A leucine on a β-strand of the target, a putative transmembrane protein from Pseudomonas, lay among hydrophobic side chains of the starting 93-residue minibinder. Binding was never measured, and all structures and effects described here came from computational prediction.

Target sequence: MRPLDRPTLPAQLLQVPAARLLVSAFGNFCAFCERPLLDNLWVWNARTGHSLEGDSCGAEDWEHLYLLDHNCHAAQQHADPADLPLLLLPTDPEARYRAGETPALQYSLKKLQQVLIDEHQHIIRNDQVHCVVVGATHPRAQATIRYFALNTTYLDEDRLVIPWEDHQSLLDRRMHQRTDAWHKATKVADLLREHITPGVADAMSEQLRQIIGSTGFWASCWASVAQVIWDQQRLQQIFAANQPATPPPIACLPAKHAVHFLGNGPHQPFPGTAPF

Starting binder sequence: PESFEEIIERLRKGGKVKAIWTFYDDDDDDAEIAILVFRDGTVILVTPDGTEFRFKADIDDVRTLSEVLSFLEERGVPLEDILNNPDSFLRRR

Co-folded model of the target and the binder:
Amino acid sequence: MRPLDRPTLPAQLLQVPAARLLVSAFGNFCAFCERPLLDNLWVWNARTGHSLEGDSCGAEDWEHLYLLDHNCHAAQQHADPADLPLLLLPTDPEARYRAGETPALQYSLKKLQQVLIDEHQHIIRNDQVHCVVVGATHPRAQATIRYFALNTTYLDEDRLVIPWEDHQSLLDRRMHQRTDAWHKATKVADLLREHITPGVADAMSEQLRQIIGSTGFWASCWASVAQVIWDQQRLQQIFAANQPATPPPIACLPAKHAVHFLGNGPHQPFPGTAPF
Amino acid sequence: PESFEEIIERLRKGGKVKAIWTFYDDDDDDAEIAILVFRDGTVILVTPDGTEFRFKADIDDVRTLSEVLSFLEERGVPLEDILNNPDSFLRRR
């Protein structure tokens, strides 16, 4: 779960749609599973456990709003409401990545075999796949994993008899997609670990940074890369949010321009990532 | 002593199994944990040392891996230990 640093919302931006504010502040990713958001996103309120009904938020709501993808939104609708106050949120200090400390959510690559057997004791499925699982020892992180069902597997959909028109909306590929992102990040990190010049290494680190900003799954990519590259400065170069040398004077800009700077300016791969 | 695979085969032949999930170490084919779900609602967790933990479920509550993992967590088997730290079962015994 990518750690987030929520910007203070300037008063002139209260009329901007909440989804647009969140995309500018945190990037176009689900706050919990980190899937890249396309055209089906939800503005979710962590205080109430409900999605925002209107386009605009009140000033008091801003600090509780997060973007969800379709699968995280569906999962929270079926979650135990008693878990809501127990969640670890991406903006919480405990979600931050700190040097020498294990992250609150731990991503690891596992090999899973699934064997499904019919009533006559015939094997009808025998699948073996690599999958990135997410775990935690902290109770609040465990609550978050449970609440959003972050270990839902693609292999479970075979038990559903679903009409074609509903099939795509019910498929949960979050685990499969973060596993793909893990492998892509490892492949680039292996090339970067090879003995190359410092200038080429810096260029490849920027390419990896842009790939992660495109594929999403920042935390899975971090876990993958950190196994190959143990250099804190290199990890910060790849995964830290950009810090502009001179912050723009947001208060002096019209709302249509000011909104672009909530996440430390435009063209950030993963805006709003909390500092290491 | 019975191998991990021999335990799984014995358990599978001892009842009407619906599903088997086996987690392996990433680097090799050494199995770490298996979960068997039987059509009568019996759930068996096999740990790395071959210890068998037995539970009883409503079969409608354990249809998917996610439901089985939630079922085990509610009964005191932490999801973290199943997925990321299976050796912890050796220390708890």

That leucine, Leu112, belonged to a target strand that paired with the binder's first strand through backbone hydrogen bonds at Lys111, Gln113, Val115 and Ile117. The binder's second and third helices lay near target Asp156 and Gly135, respectively. Each variant was built on the best design up to that point, termed the reference, and compared with it. Substituted residues are always the binder's, and the partners named for them are the target's.

Phe23→Tyr altered a residue of the paired strand that rested on Leu112. Upon this substitution, the complex was predicted to form more readily, and the variant became the reference. Tyr23 kept the Leu112 contact, and binder Leu65 additionally reached target Leu155. The retained ring probably continued to cover the leucine, but the added hydroxyl found no hydrogen-bond partner on the target to explain the gain.

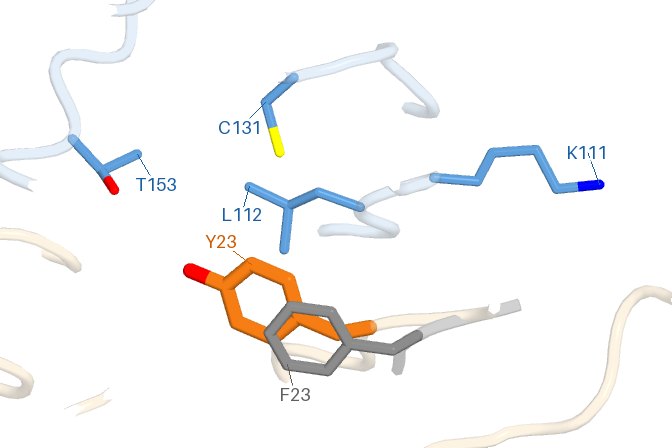
Phe23→Tyr is shown with target Lys111, Leu112, Cys131 and Thr153, with the old side chain in gray, the new one in orange and target residues in blue. Throughout, dashed lines are the polar contacts of just the one model drawn; some don't hold up in repeat predictions, and the text doesn't count them.

Lys16→Leu + Asn84→Asp changed a loop residue lying against Gln121 and a third-helix residue lying against Gly135. Predicted engagement with the target fell sharply, and the reference was kept. No reliable binding mode emerged. Removing a positive charge and adding a negative one may have disturbed either end of the interface, but the effects could not be separated.

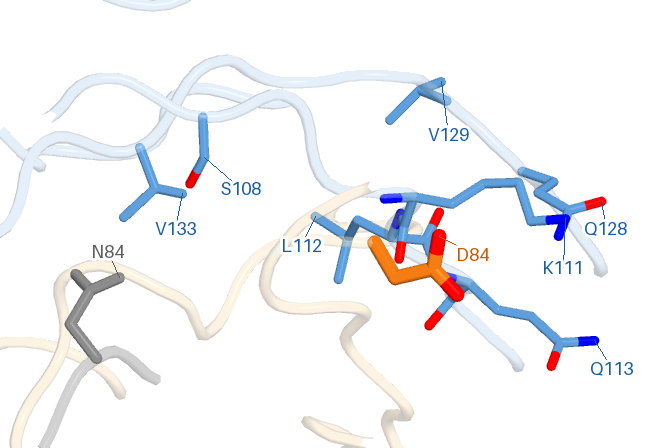
Asn84→Asp is overlaid on the reference pose near target Ser108, Lys111 and Val133.

Ser66→Leu + Glu80→Pro replaced a second-helix serine hydrogen-bonded to the Thr153 backbone and a third-helix glutamate touching Ile145. This variant was predicted to engage the target far less strongly than the reference and could not be placed with confidence. Leucine has no side-chain hydrogen-bonding group and proline tends to disrupt helices, so either could have been responsible.

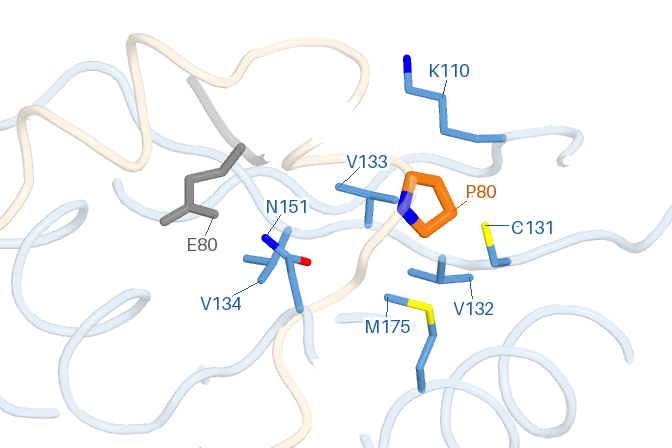
Glu80→Pro is overlaid on the reference pose near target Val133, Val134 and Asn151.

Glu32→Asp + Leu65→Gln shortened a second-strand residue that lay against Lys110 in a salt bridge, and replaced a second-helix leucine contacting Leu112, Thr153 and Leu155. In the modelled complex, the variant appeared to be a weaker binder, and it was set aside. Asp32 preserved the salt bridge but not the packing. Gln65 hydrogen-bonded to Thr153 and, through its backbone, to Asp156, but left both leucines. The polar contacts apparently did not make up for the packing lost at one or both positions.

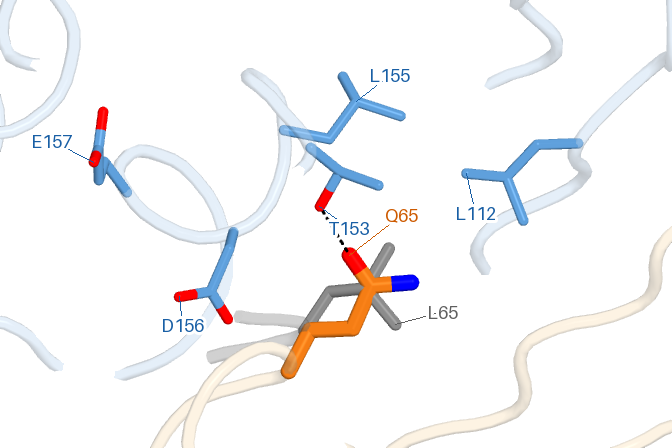
Leu65→Gln is shown with target Leu112, Thr153, Leu155 and Asp156.

Ala19→Arg enlarged a residue of the paired strand that only grazed Val115 and Leu116. Upon this single substitution, the complex was predicted to form far less readily, and no credible pose remained. A long, charged side chain probably could not be accommodated beside these hydrophobic residues, or within the binder's own fold, without disturbing the strand pairing.

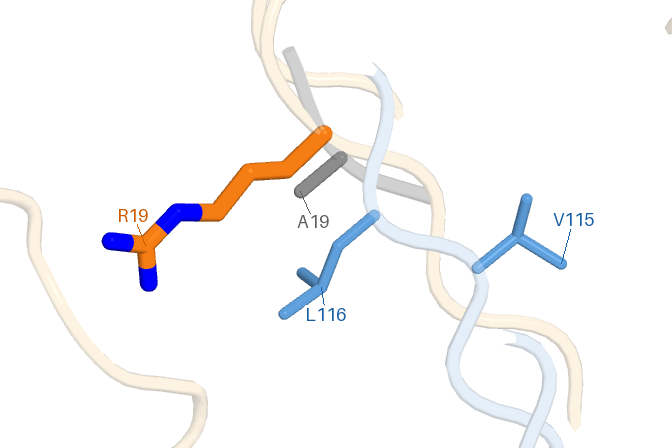
Ala19→Arg is overlaid on the reference pose beside target Val115 and Leu116.

Arg12→Ile + Arg39→Lys replaced a first-helix arginine in marginal contact with Ile117 and Ile123, and a loop arginine that hydrogen-bonded to the Ile117 backbone and lay along Asp118 and Glu119. Predicted engagement faded markedly, leaving no dependable model of the complex. Lysine retains the charge but lacks arginine's broad hydrogen-bonding group, which may have mattered at this acidic loop, although the isoleucine could equally have been at fault.

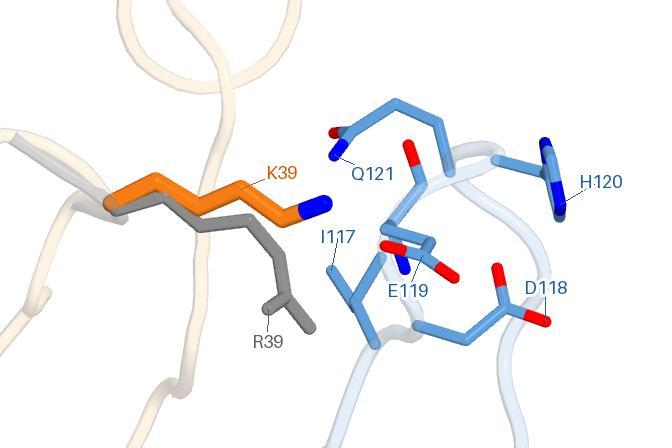
Arg39→Lys is overlaid on the reference pose near target Ile117, Asp118 and Glu119.

Arg12→Tyr + Ser66→Asn again changed the arginine near Ile117 and the serine bonded to the Thr153 backbone. The variant was predicted to engage the target more strongly than the reference, which it replaced. Tyr12 lay against Ile117 and hydrogen-bonded to the Gln121 backbone. Asn66 kept the serine's bond, added others to Thr153 and Asp156, and contacted Thr152. Elsewhere, binder Glu80 gained a backbone hydrogen bond with target Ala136, while binder Leu65 lost target Leu155. Both new side chains combined packing with hydrogen bonding, plausibly suiting these partly polar surfaces, but neither was tested alone.

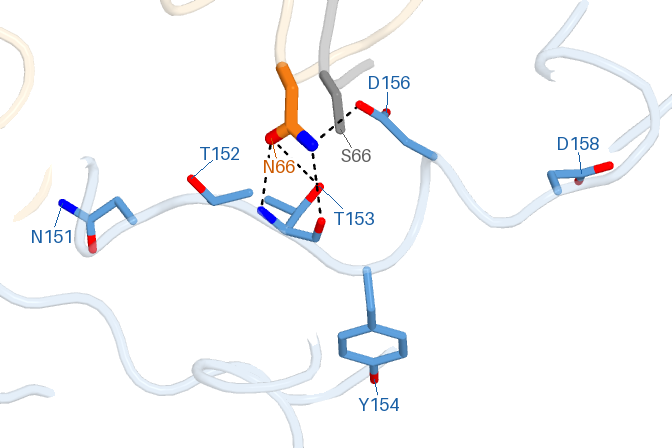
Ser66→Asn is shown with target Thr152, Thr153, Tyr154 and Asp156.

Asn84→Thr altered the third-helix residue that now hydrogen-bonded to Gln106 and touched Gly135. Modelled with the target, the variant seemed about equal as a binder and was not adopted. Thr84 gave up Gln106 and lay against Val133, Val134 and Gly135. Its methyl-bearing side chain may have traded a polar contact for nonpolar packing of similar value.

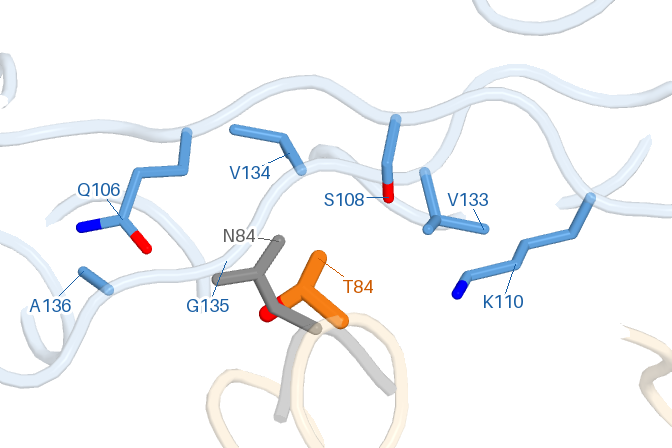
Asn84→Thr is shown with target Gln106, Val133, Val134 and Gly135.

Lys18→Glu + Glu80→Ser reversed the charge of a strand residue paired with the Ile117 backbone and shortened the glutamate that bonded to Ala136, contacted Gln142 and Ile145, and formed a salt bridge with Arg146. Upon these substitutions, the complex was predicted to form about as readily, so the reference stood. Both positions kept their backbone hydrogen bonds, and Ser80 still touched Ile145 but lost Gln142 and Arg146. The salt bridge therefore seemed dispensable, unless the charge reversal offset its loss.

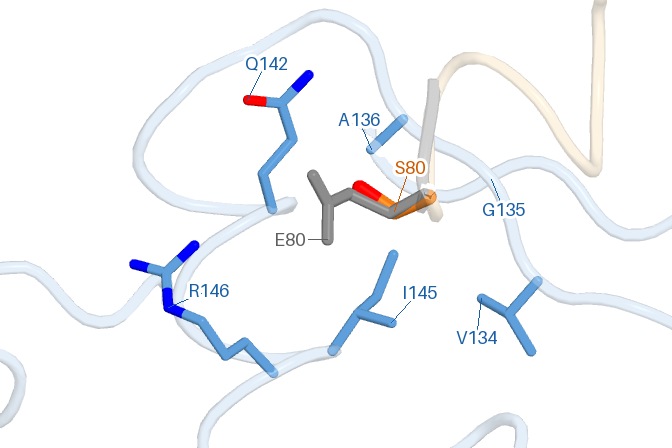
Glu80→Ser is shown with target Ala136, Gln142, Ile145 and Arg146.

Trp21→Phe + Glu80→Arg replaced a strand tryptophan that touched and hydrogen-bonded to Gln114, together with the glutamate paired with Arg146. Engagement was predicted to decline steeply, and the variant was dropped. Phe21 touched Gln114 and Trp164 but made no hydrogen bond, while Arg80 abandoned its predecessor's partners for Asn151. Loss of the indole hydrogen bond, repulsion from target Arg146, or both could account for the result.

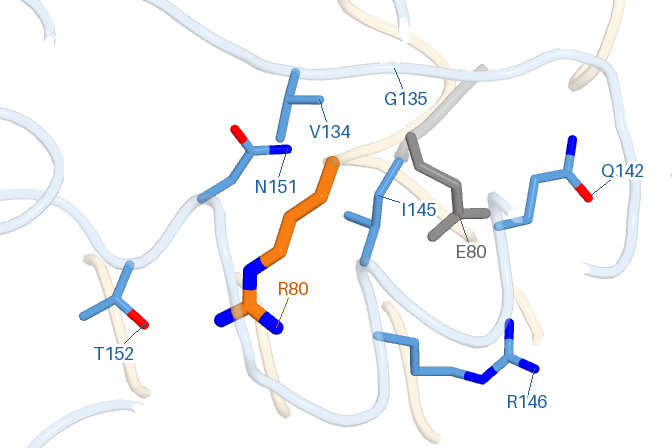
Glu80→Arg is shown with target Gln142, Ile145, Arg146 and Asn151.

Tyr24→Gly removed a strand side chain that lay on Lys111 and hydrogen-bonded to Gln113. The variant was predicted to engage the target less strongly than the reference and was not retained. Gly24 maintained backbone pairing with Lys111 but lost both side-chain interactions. Binder Asp25 gained a salt bridge with target Lys110, whereas binder Glu80 lost target Ala136, Gln142 and Arg146. Backbone pairing alone thus appeared to be worth less, and glycine's flexibility may also have loosened the strand.

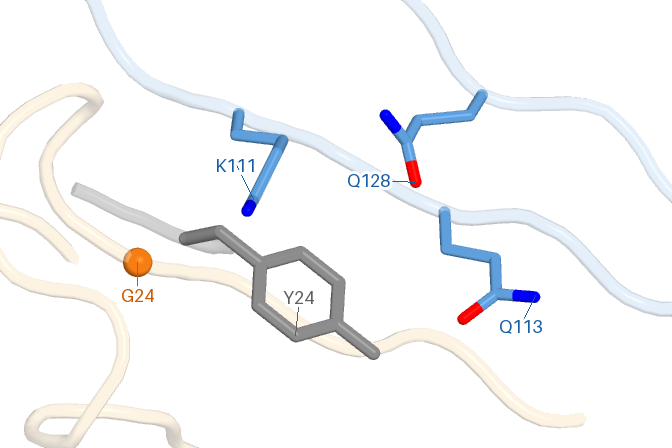
Tyr24→Gly is shown with target Lys111, Gln113 and Gln128.

Thr22→Ile + Asp81→Glu changed a strand residue paired with the Gln113 backbone and a third-helix residue at the fringe of Ala136, Thr137 and Gln142. In the model, the variant appeared to be a stronger binder, and it became the reference. Ile22 kept the pairing, and Glu81 remained peripheral. Binder Ile20 now packed against target Val115, and binder Tyr23 against target Lys110 and Cys131, although binder Asn66 lost a hydrogen bond to target Thr153. Isoleucine suits strands and glutamate suits helices better than aspartate does, so either may have helped indirectly by steadying the binder.

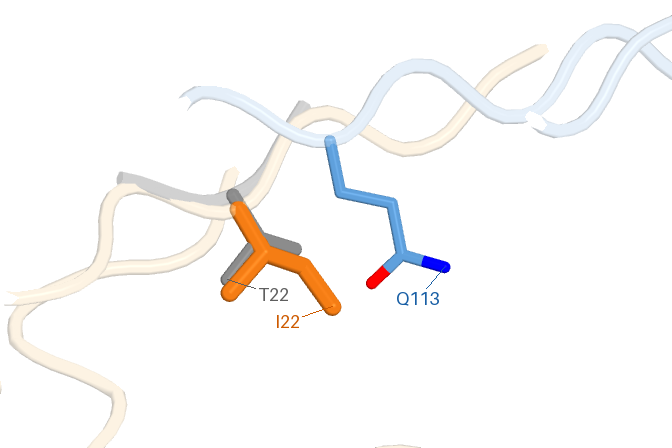
Thr22→Ile is shown with target Gln113.

Leu69→Lys + Asn84→Ser replaced a second-helix leucine skirting Asn151 and Thr153, and the asparagine that by then hydrogen-bonded to Gln106, Ser108 and Lys110. Upon these substitutions, the complex was predicted to form much less readily, with no trustworthy pose. Serine may have offered neither asparagine's reach nor threonine's packing, and a charge at position 69 may have unsettled the binder's helix packing.

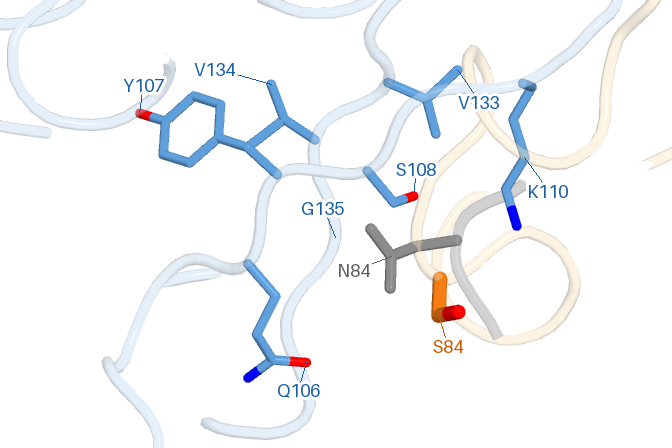
Asn84→Ser, from the variant with Leu69→Lys, is overlaid on the reference pose near target Gln106, Ser108 and Lys110.

Ala19→Arg + Asn84→Ser changed the alanine beside Val115 and Leu116 along with the same asparagine. Predicted engagement dropped sharply, and the binder's placement was again uncertain. Because Ala19→Arg alone had produced a similar result in an earlier reference, this variant said little about the serine.

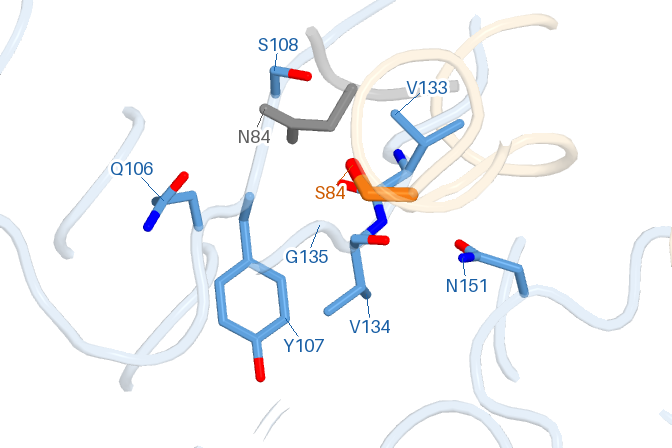
Asn84→Ser, from the variant with Ala19→Arg, is overlaid on the reference pose near target Gln106, Ser108 and Val133.

The best design overall carried Arg12→Tyr + Thr22→Ile + Phe23→Tyr + Ser66→Asn + Asp81→Glu. It had a confidently modelled interface and was predicted to bind far better than the starting design.

Final binder sequence: PESFEEIIERLYKGGKVKAIWIYYDDDDDDAEIAILVFRDGTVILVTPDGTEFRFKADIDDVRTLNEVLSFLEERGVPLEEILNNPDSFLRRR

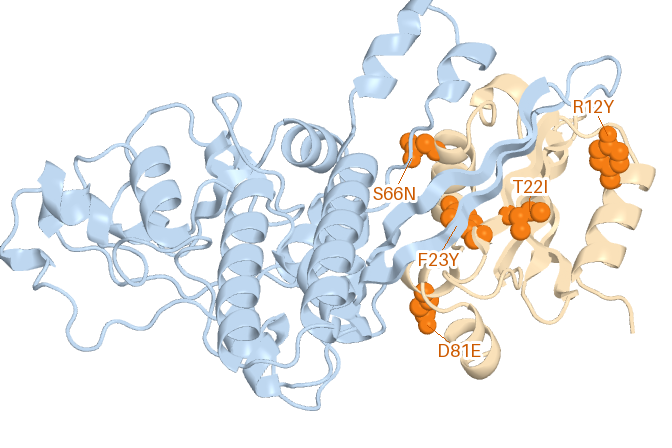
The final complex is shown with the target in pale blue, the binder in pale orange and side chains that differ from the start as orange spheres.

Overall, the predictions favored a binder strand paired with target Lys111 to Ile117, with small Ala19, β-branched Ile20 and Ile22, and hydrogen-bonding aromatics Trp21 and Tyr24 facing target Gln114 and Gln113. Target Leu112 was best covered by hydrophobic side chains, namely binder Trp21, Tyr23 and Leu65. Around this core, the preferred design placed Tyr12 on target Ile117, Arg39 at the acidic loop, Glu32 against target Lys110 and Asn66 along target Thr152 to Tyr154. Binder position 84 accepted asparagine or threonine, and position 80 accepted glutamate or, alongside Lys18→Glu, serine. The clearest substitutions to avoid were arginine at position 19 and glycine at 24. Glutamine at 65, proline or arginine at 80, and aspartate or serine at 84 were also disfavored, though only in combination with other substitutions.